# Minibinder mutations against a DUF6908 domain-containing protein

The target was a DUF6908 domain-containing protein from Sphingobacteriaceae.

Target sequence: MRTLNKESTEMFCLLIEKLNGKQHLKIENEPFMPLVIEKIGEAYDGEALLFSLCHYYKQNGDLMQDPEVCFVFIDGRTGDSSGYEHVQIIPYSFEQANLGIYQVSITFYCGVVEHCDEQMQNDHTVFAEGWLKNILAQGFIQA

Starting binder sequence: MIEEIAKIIEENKGRLKVIVRNLDTDEQEGYHPFEVEELGLTEEDIESFEVKLINGRLRLIIDVR

Structure prediction before any mutation:
């Protein structure tokens, strides 16, 4: 399983700080699509949190993910939010609704990883790294 | 039905999107799972609901009047 690189880990952590302990947050940042962060579950008895990150638009009432990526978030920091080297973030799904694409690279059973498609999971991480860079450059942290 | 819907949402968040169909107007709209509570639906509003797998994605379809 491939984790996010250092820069992307820091960017994602900044989004989680913006979430500020809530279950979800919608960030409006015109002219860009809104960005939604949602806590969607837990794994390993709560040692890992599961989040989705989703850009979306609506088309004739239908919600169109463009894209949505889900992440395993393992925060090994002890009391100090600046220790990003202790954070592991693992992308595990990708959806692009207008293309009809939905991929799951990691499956879970009873709160632990059951299967990992290594190549697909690597591709999900590569995509997420580029996407997070764009999210930061577009000003979503300040919005 | 509201308790059943809430349980489905809680159990499937990362894999679930919601469609609300208004049977009186023939309109429908898609929602993130967390938006469903904000809709303020009552037991009297809800005609039926079902979960379908569409293109590998779970959809919770709620029919209202």
């Amino acid at each position: 399983m491939r984790t996010l690189n250092k820069e992307s880990t820091e960017m994602f952590c900044l989004l989680i700080e913006k979430l500020n302990g809530k279950q979800h947050l919608k960030i409006e940042n015109e002219p860009f699509m809104p960005l939604v962060i949602e806590k969607i579950g837990e794994a390993y008895d709560g040692e890992a949190l599961l989040f989705s990150l989703c850009h979306y638009y609506k088309q004739n009432g239908d919600l169109m993910q463009d894209p949505e990526v889900c992440f395993v978030f393992i925060d090994g920091r002890t009391g100090d939010s600046s220790g990003y080297e202790h954070v592991q973030i693992i992308p595990y799904s990708f959806e692009q609704a207008n293309l009809g694409i939905y991929q799951v690279s990691i499956t879970f059973y009873c709160g632990v990883v059951e299967h990992c498609d290594e190549q697909m999971q690597n591709d999900h991480t590569v995509f997420a790294e580029g996407w997070l860079k764009n999210i930061l450059a577009q000003g979503f942290i300040q919005a | 039905m509201i308790e059943e819907i809430a349980k489905i949402i809680e159990e499937n968040k990362g894999r679930l999107k919601v469609i609300v169909r208004n049977l009186d107007t023939d309109e429908q709209e898609g929602y993130h799972p967390f938006e469903v509570e904000e809709l303020g639906l009552t037991e009297e509003d809800i005609e039926s609901f079902e979960v379908k797998l569409i293109n590998g994605r779970l959809r919770l379809i709620i029919d209202v009047r």

All structures and binding outcomes here were predicted by computer, not measured.

1. The G30E candidate was predicted to lose affinity relative to the starting design, which served as the first template (the best design so far). Binder Gly30, in the second strand, had made backbone hydrogen bonds with target Lys58 and Gly61. Glycine has no side chain and lets backbones approach closely, so glutamate may have crowded this pairing. The candidate could not be placed confidently on the target, and the template stayed.

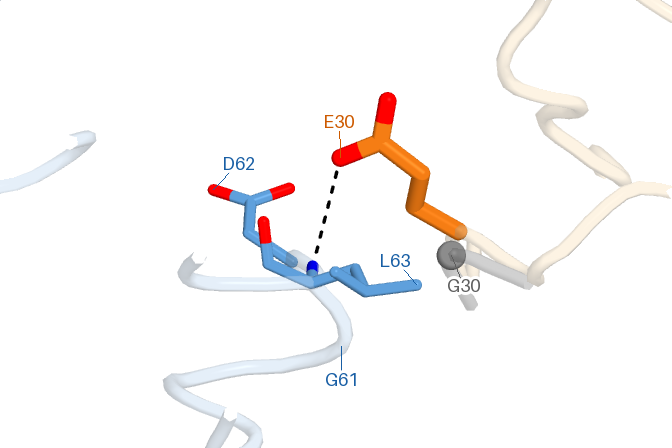
G30E beside target Gly61, Asp62 and Leu63, with the old side chain in gray, the new one in orange and target residues in blue. Only one of the repeated predictions is pictured each time, with dashes for its possible hydrogen bonds; the description keeps to bonds found in a majority of the models.

2. Given Y31I, the candidate was expected to fall short of the template in binding. Binder Tyr31, in the same strand, had only grazed target Lys58 and Leu63, and no reliable complex emerged with isoleucine. Such light contacts did not explain the loss, although the aromatic ring may have supported the binder's own fold. Tyrosine was kept.

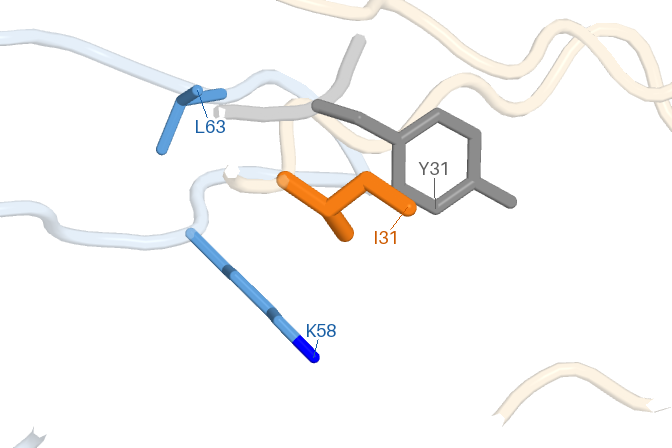
Y31I with target Lys58 and Leu63.

3. The double mutation G30E/F34Y was computationally classed as affinity-reducing. Binder Phe34, in the second helix, had rested against target His24, Val36 and Glu38. Tyrosine added a polar hydroxyl to that ring, while glutamate again replaced the glycine paired with the target backbone. The candidate had no dependable bound position and was dropped. Since G30E had been unfavorable alone, the result said little about F34Y.

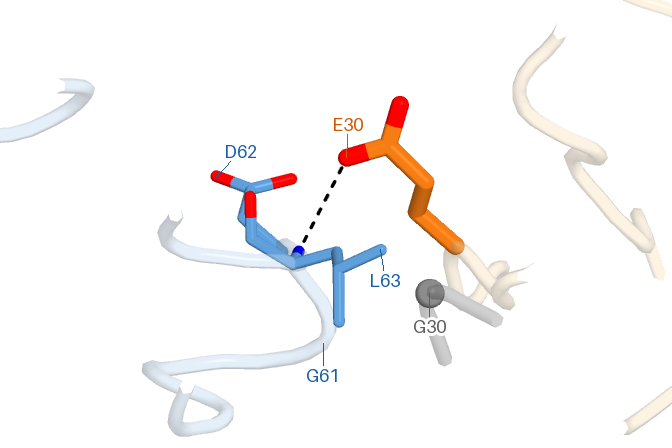
The G30E mutation of candidate 3, with target Gly61, Asp62 and Leu63.

4. I19V/R57K was expected to improve binding greatly, and this candidate became the template. Binder position 19, in the first strand, had no stable contact with the target as either isoleucine or valine. In the fourth strand, binder Lys57 did what arginine had done, forming salt bridges with target Glu68 and Glu95 and lying against Tyr102. The contacts changed elsewhere: binder Lys17 moved its salt bridge from target Glu68 to Glu95 and gained a hydrogen bond to Gln65, and binder Asn55 gained one to the backbone of target Gly100. The smaller side chains may have let the binder settle differently, but neither mutation could be credited separately.

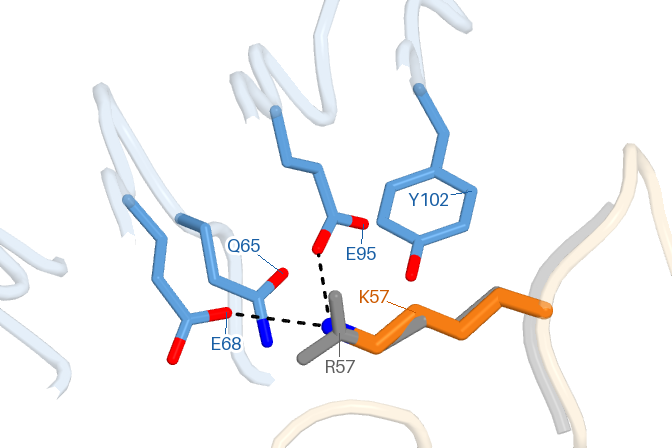
R57K among target Gln65, Glu68, Glu95 and Tyr102.

5. Taken together, K17W/Q28P appeared to strongly disfavor binding in the model. The template's Lys17 had made polar contacts with target Gln65 and Glu95, and its Gln28, in the second strand, had hydrogen-bonded to target Asp62. Tryptophan is bulky and cannot form a salt bridge, while proline lacks a backbone NH and often disrupts strands. Either could have explained why no convincing complex was found, and neither was kept.

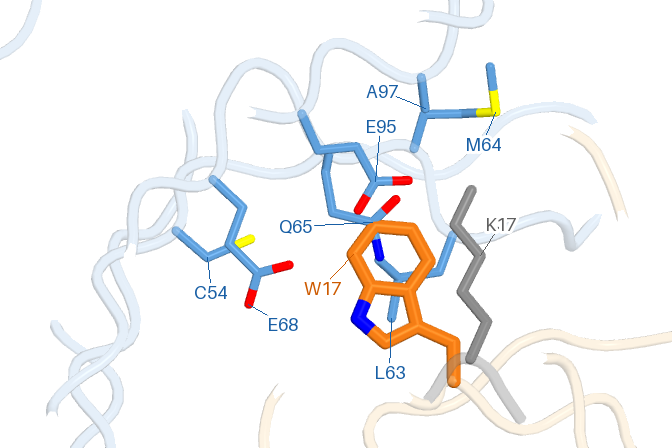
K17W, with the candidate overlaid on the template's pose, near target Leu63, Gln65, Glu68 and Glu95.

6. Our calculations indicated that G30E, now made on the I19V/R57K template, strongly disfavored complex formation. Binder Gly30 had retained its backbone hydrogen bonds to target Lys58 and Gly61 in this template, and replacing it again left the binder's placement uncertain. The changes elsewhere had apparently made no room for glutamate, so glycine stayed.

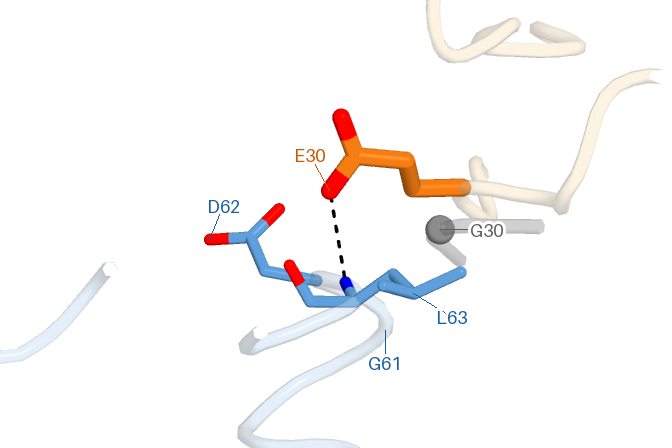
G30E in candidate 6, next to target Gly61, Asp62 and Leu63.

7. The E38L candidate was predicted to lose much of the template's affinity and was set aside. Binder Glu38, in the second helix, had only brushed target His24, yet the leucine version gave no trustworthy bound structure. The contacts did not account for so large an effect. One possibility was that trading a charge for a hydrophobic group disturbed how the helix sat within the binder.

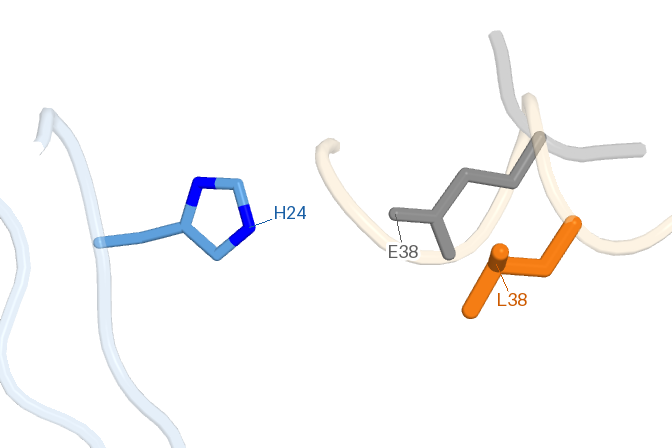
Binder mutation E38L near target His24.

8. Given K17L, the candidate was expected to fall far short of the template in binding. Binder Lys17 had hydrogen-bonded to target Gln65 and formed a salt bridge with Glu95, and a leucine side chain could do neither. No clear binding arrangement was found, and the template was retained. As with the candidate carrying tryptophan here, the result suggested that a hydrophobic residue was a poor match for this polar patch.

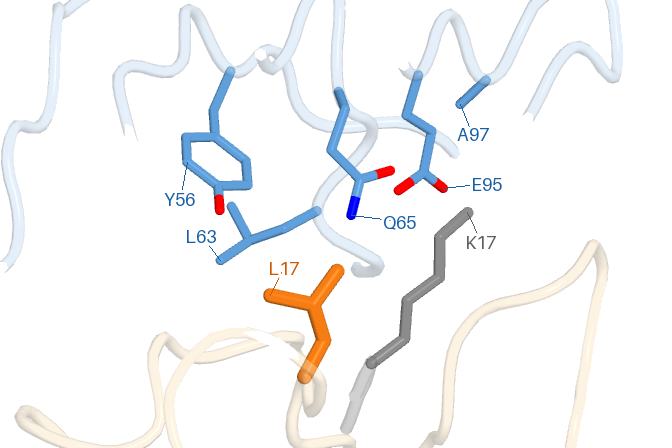
K17L with target Tyr56, Leu63, Gln65, Glu95 and Ala97.

9. G30E/Y31F was classed by the prediction as strongly affinity-reducing. The mutations altered neighbors in the binder's second strand: the glycine bonded to target Lys58 and Gly61, and the tyrosine that lightly met target Lys58 and Leu63. The candidate could not be positioned reliably and was discarded. G30E alone had already caused a large predicted loss on this template, so the cost of removing the tyrosine hydroxyl remained unknown.

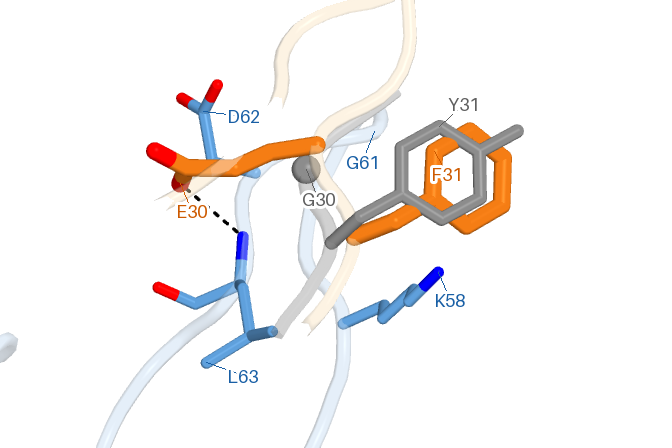
G30E/Y31F alongside target Lys58, Gly61, Asp62 and Leu63.

10. E29K/F34L was expected to weaken binding greatly and was not carried forward. Binder Glu29, in the second strand, had lain against target Lys58 and Gly61 and formed a salt bridge with that lysine, so reversing its charge probably replaced attraction with repulsion. Leucine at binder position 34 also offered less surface than the ring that had covered target His24, Val36 and Glu38. The modelled complex was uncertain, and the two effects could not be separated.

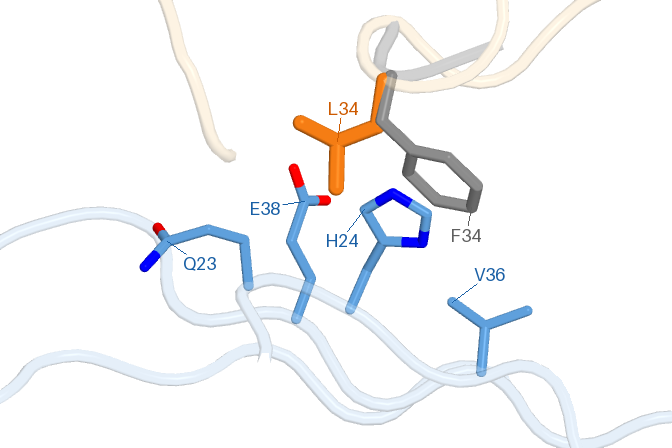
F34L, with the candidate superimposed on the template's pose, near target Gln23, His24, Val36 and Glu38.

11. Taken as a pair, G30N/N55V appeared in the calculations to disfavor binding sharply. Asparagine, though neutral and smaller than glutamate, still added a side chain where binder Gly30 had paired with the target backbone. Valine replaced the amide of binder Asn55, a loop residue that had hydrogen-bonded to the backbone of target Gly100. Either change might have left the candidate without a well-defined place on the target, and the template stood.

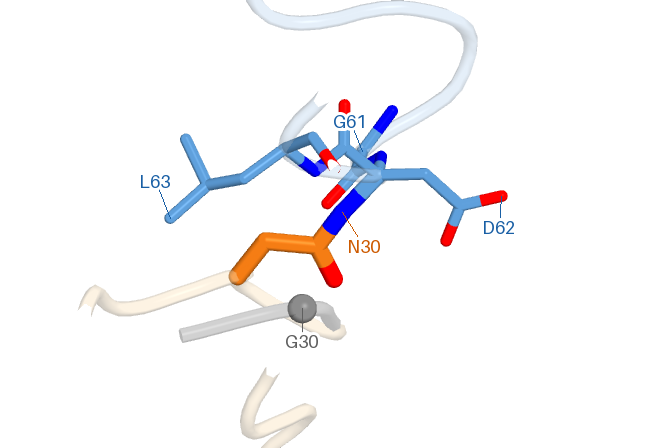
G30N beside target Gly61, Asp62 and Leu63.

12. Our calculations indicated that Y31F/F34Y strongly disfavored complex formation. The pair removed a hydroxyl from binder position 31, at the fringe near target Lys58 and Leu63, and added one to the ring lying on target His24, Val36 and Glu38. No credible complex resulted even with binder Gly30 intact, and both mutations were dropped. Burying the new hydroxyl may have been costly, or the old one may have supported the binder's fold.

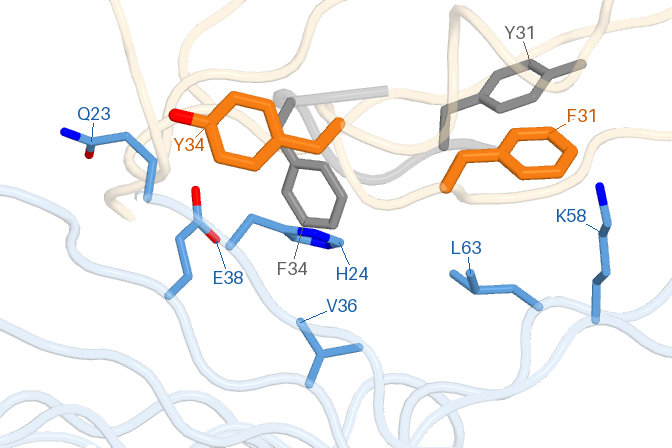
Y31F/F34Y with target His24, Val36, Glu38, Lys58 and Leu63.

13. The K13D/K57R candidate was predicted to suffer a large loss of affinity. Binder Lys13, in a loop, had leaned on target Ile40. Aspartate shortened that side chain and may have been repelled by nearby target Glu38. K57R restored the arginine that had contacted target Glu68, Glu95 and Tyr102 just as lysine did, but it may still have undone part of candidate 4's gain. With two changes and no reliable bound structure, the cause stayed open, and the template was kept.

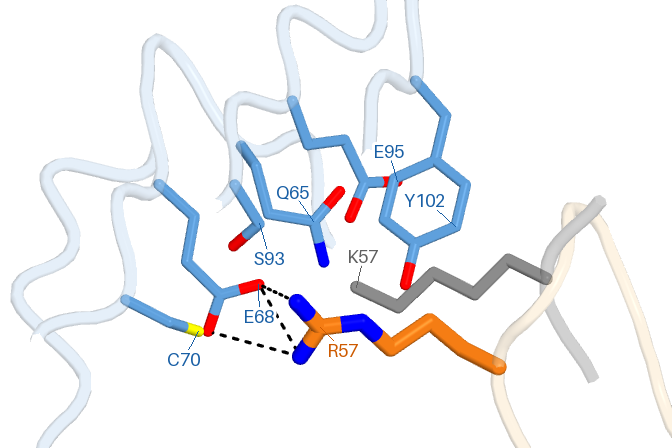
K57R among target Gln65, Glu68, Cys70, Ser93, Glu95 and Tyr102.

14. Given K13R/K17D, the candidate was expected to far surpass the template in binding, and it became the new template. Binder Arg13 still rested on target Ile40 and added a salt bridge to target Glu38, plausibly through its longer reach. Binder Asp17 kept the hydrogen bond to target Gln65, but traded the salt bridge with Glu95 for a close approach of like charges. Elsewhere, binder Glu35 gained a hydrogen bond to target Tyr56, binder His32 lost contact with target Val36 and Leu63, and binder Asn55 lost its bond to target Gly100. The new salt bridge was the most evident explanation, but neither mutation was tested alone, so Asp17 could have helped or merely been tolerated.

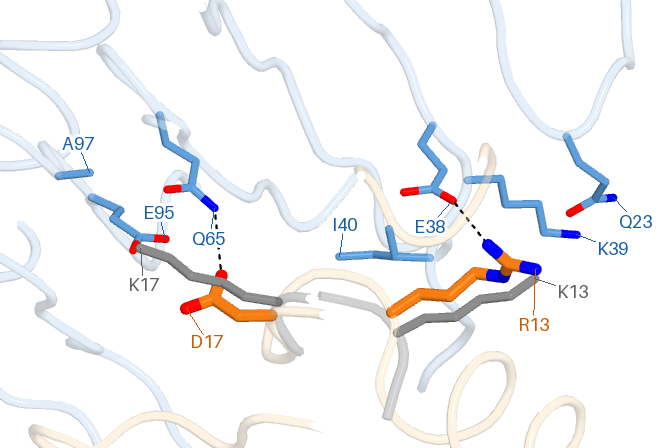
K13R/K17D with target Glu38, Lys39, Ile40, Gln65 and Glu95.

15. H32L was computationally classed as affinity-enhancing and was added to the template. In its loop, binder His32 had been left touching only target Tyr56. Leucine held that contact and also reached target Val36 and Leu63, restoring packing lost in the previous step. These residues offered a largely hydrophobic surface, which probably suited a nonpolar side chain better than the polar imidazole ring. Because this was a single mutation, the predicted gain could be assigned to it.

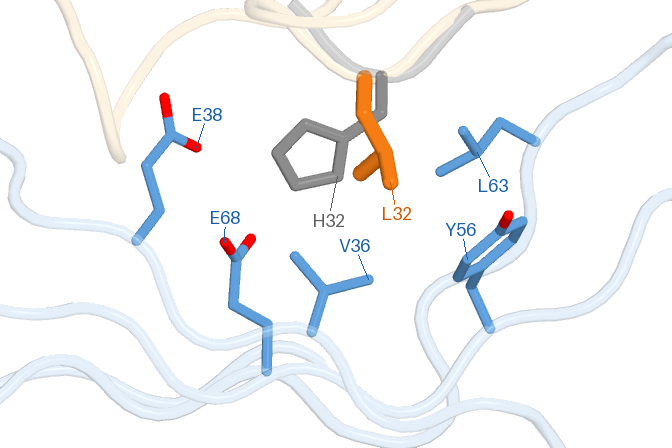
H32L with target Val36, Glu38, Tyr56, Leu63 and Glu68.

16. G30E/F34Y was expected to weaken binding greatly, and the template was left unchanged. Binder Gly30 had still been hydrogen-bonded to target Lys58 and Gly61, and binder Phe34 had sat against target His24 and Val36. As in candidate 3, this pair yielded no dependable complex. Crowding at binder position 30 was again a likely cause, with any contribution from the tyrosine unresolved.

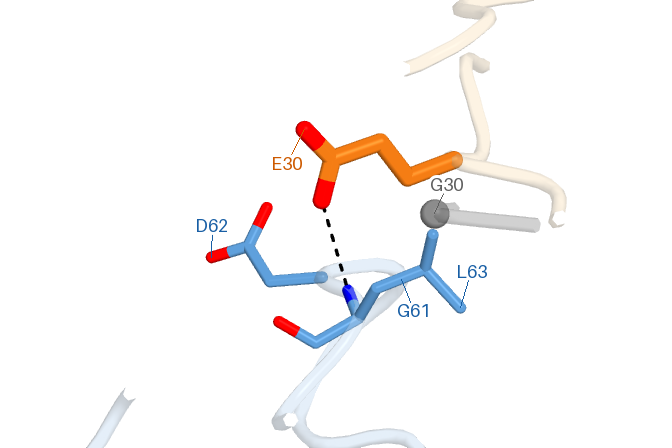
The G30E mutation of candidate 16, with target Gly61, Asp62 and Leu63.

The best design overall was candidate 15, carrying K13R/K17D/I19V/H32L/R57K. It was predicted to bind far better than the starting design, and its interface was modelled with confidence.

Final binder sequence: MIEEIAKIIEENRGRLDVVVRNLDTDEQEGYLPFEVEELGLTEEDIESFEVKLINGKLRLIIDVR

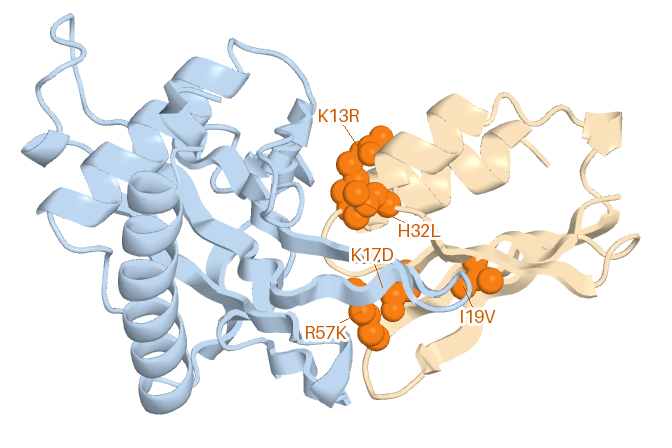
The whole final complex, with the target in pale blue, the binder in pale orange and the side chains that differ from the start as orange spheres.

The predictions favored a binder that paired its second strand closely with the target and placed nonpolar side chains alongside. Glycine at binder position 30 supplied backbone hydrogen bonds to target Lys58 and Gly61, supported by a salt bridge from binder Glu29 to the same lysine. Leucine at binder position 32 covered target Val36, Tyr56 and Leu63, and phenylalanine at 34 covered target His24 and Val36.

Around this center, the predictions favored long, positive side chains facing the target's glutamates: binder Arg13 at target Glu38 and Ile40, and binder Lys57 at target Glu95 and Tyr102. Binder position 17 appeared to need a polar partner for target Gln65 more than a particular charge, since both lysine and aspartate served. Binder Asn55 again bonded to the backbone of target Gly100 in the final model, while binder Val19 was carried along with no demonstrated role of its own.

The clearest changes to avoid, each predicted to weaken binding alone, were G30E, K17L, Y31I and E38L, the last two at binder positions that hardly met the target. The predictions also argued against charge reversal at binder positions 13 and 29, proline at 28, asparagine at 30 and replacement of Phe34 or Asn55, though less firmly, because these were only tried alongside other mutations.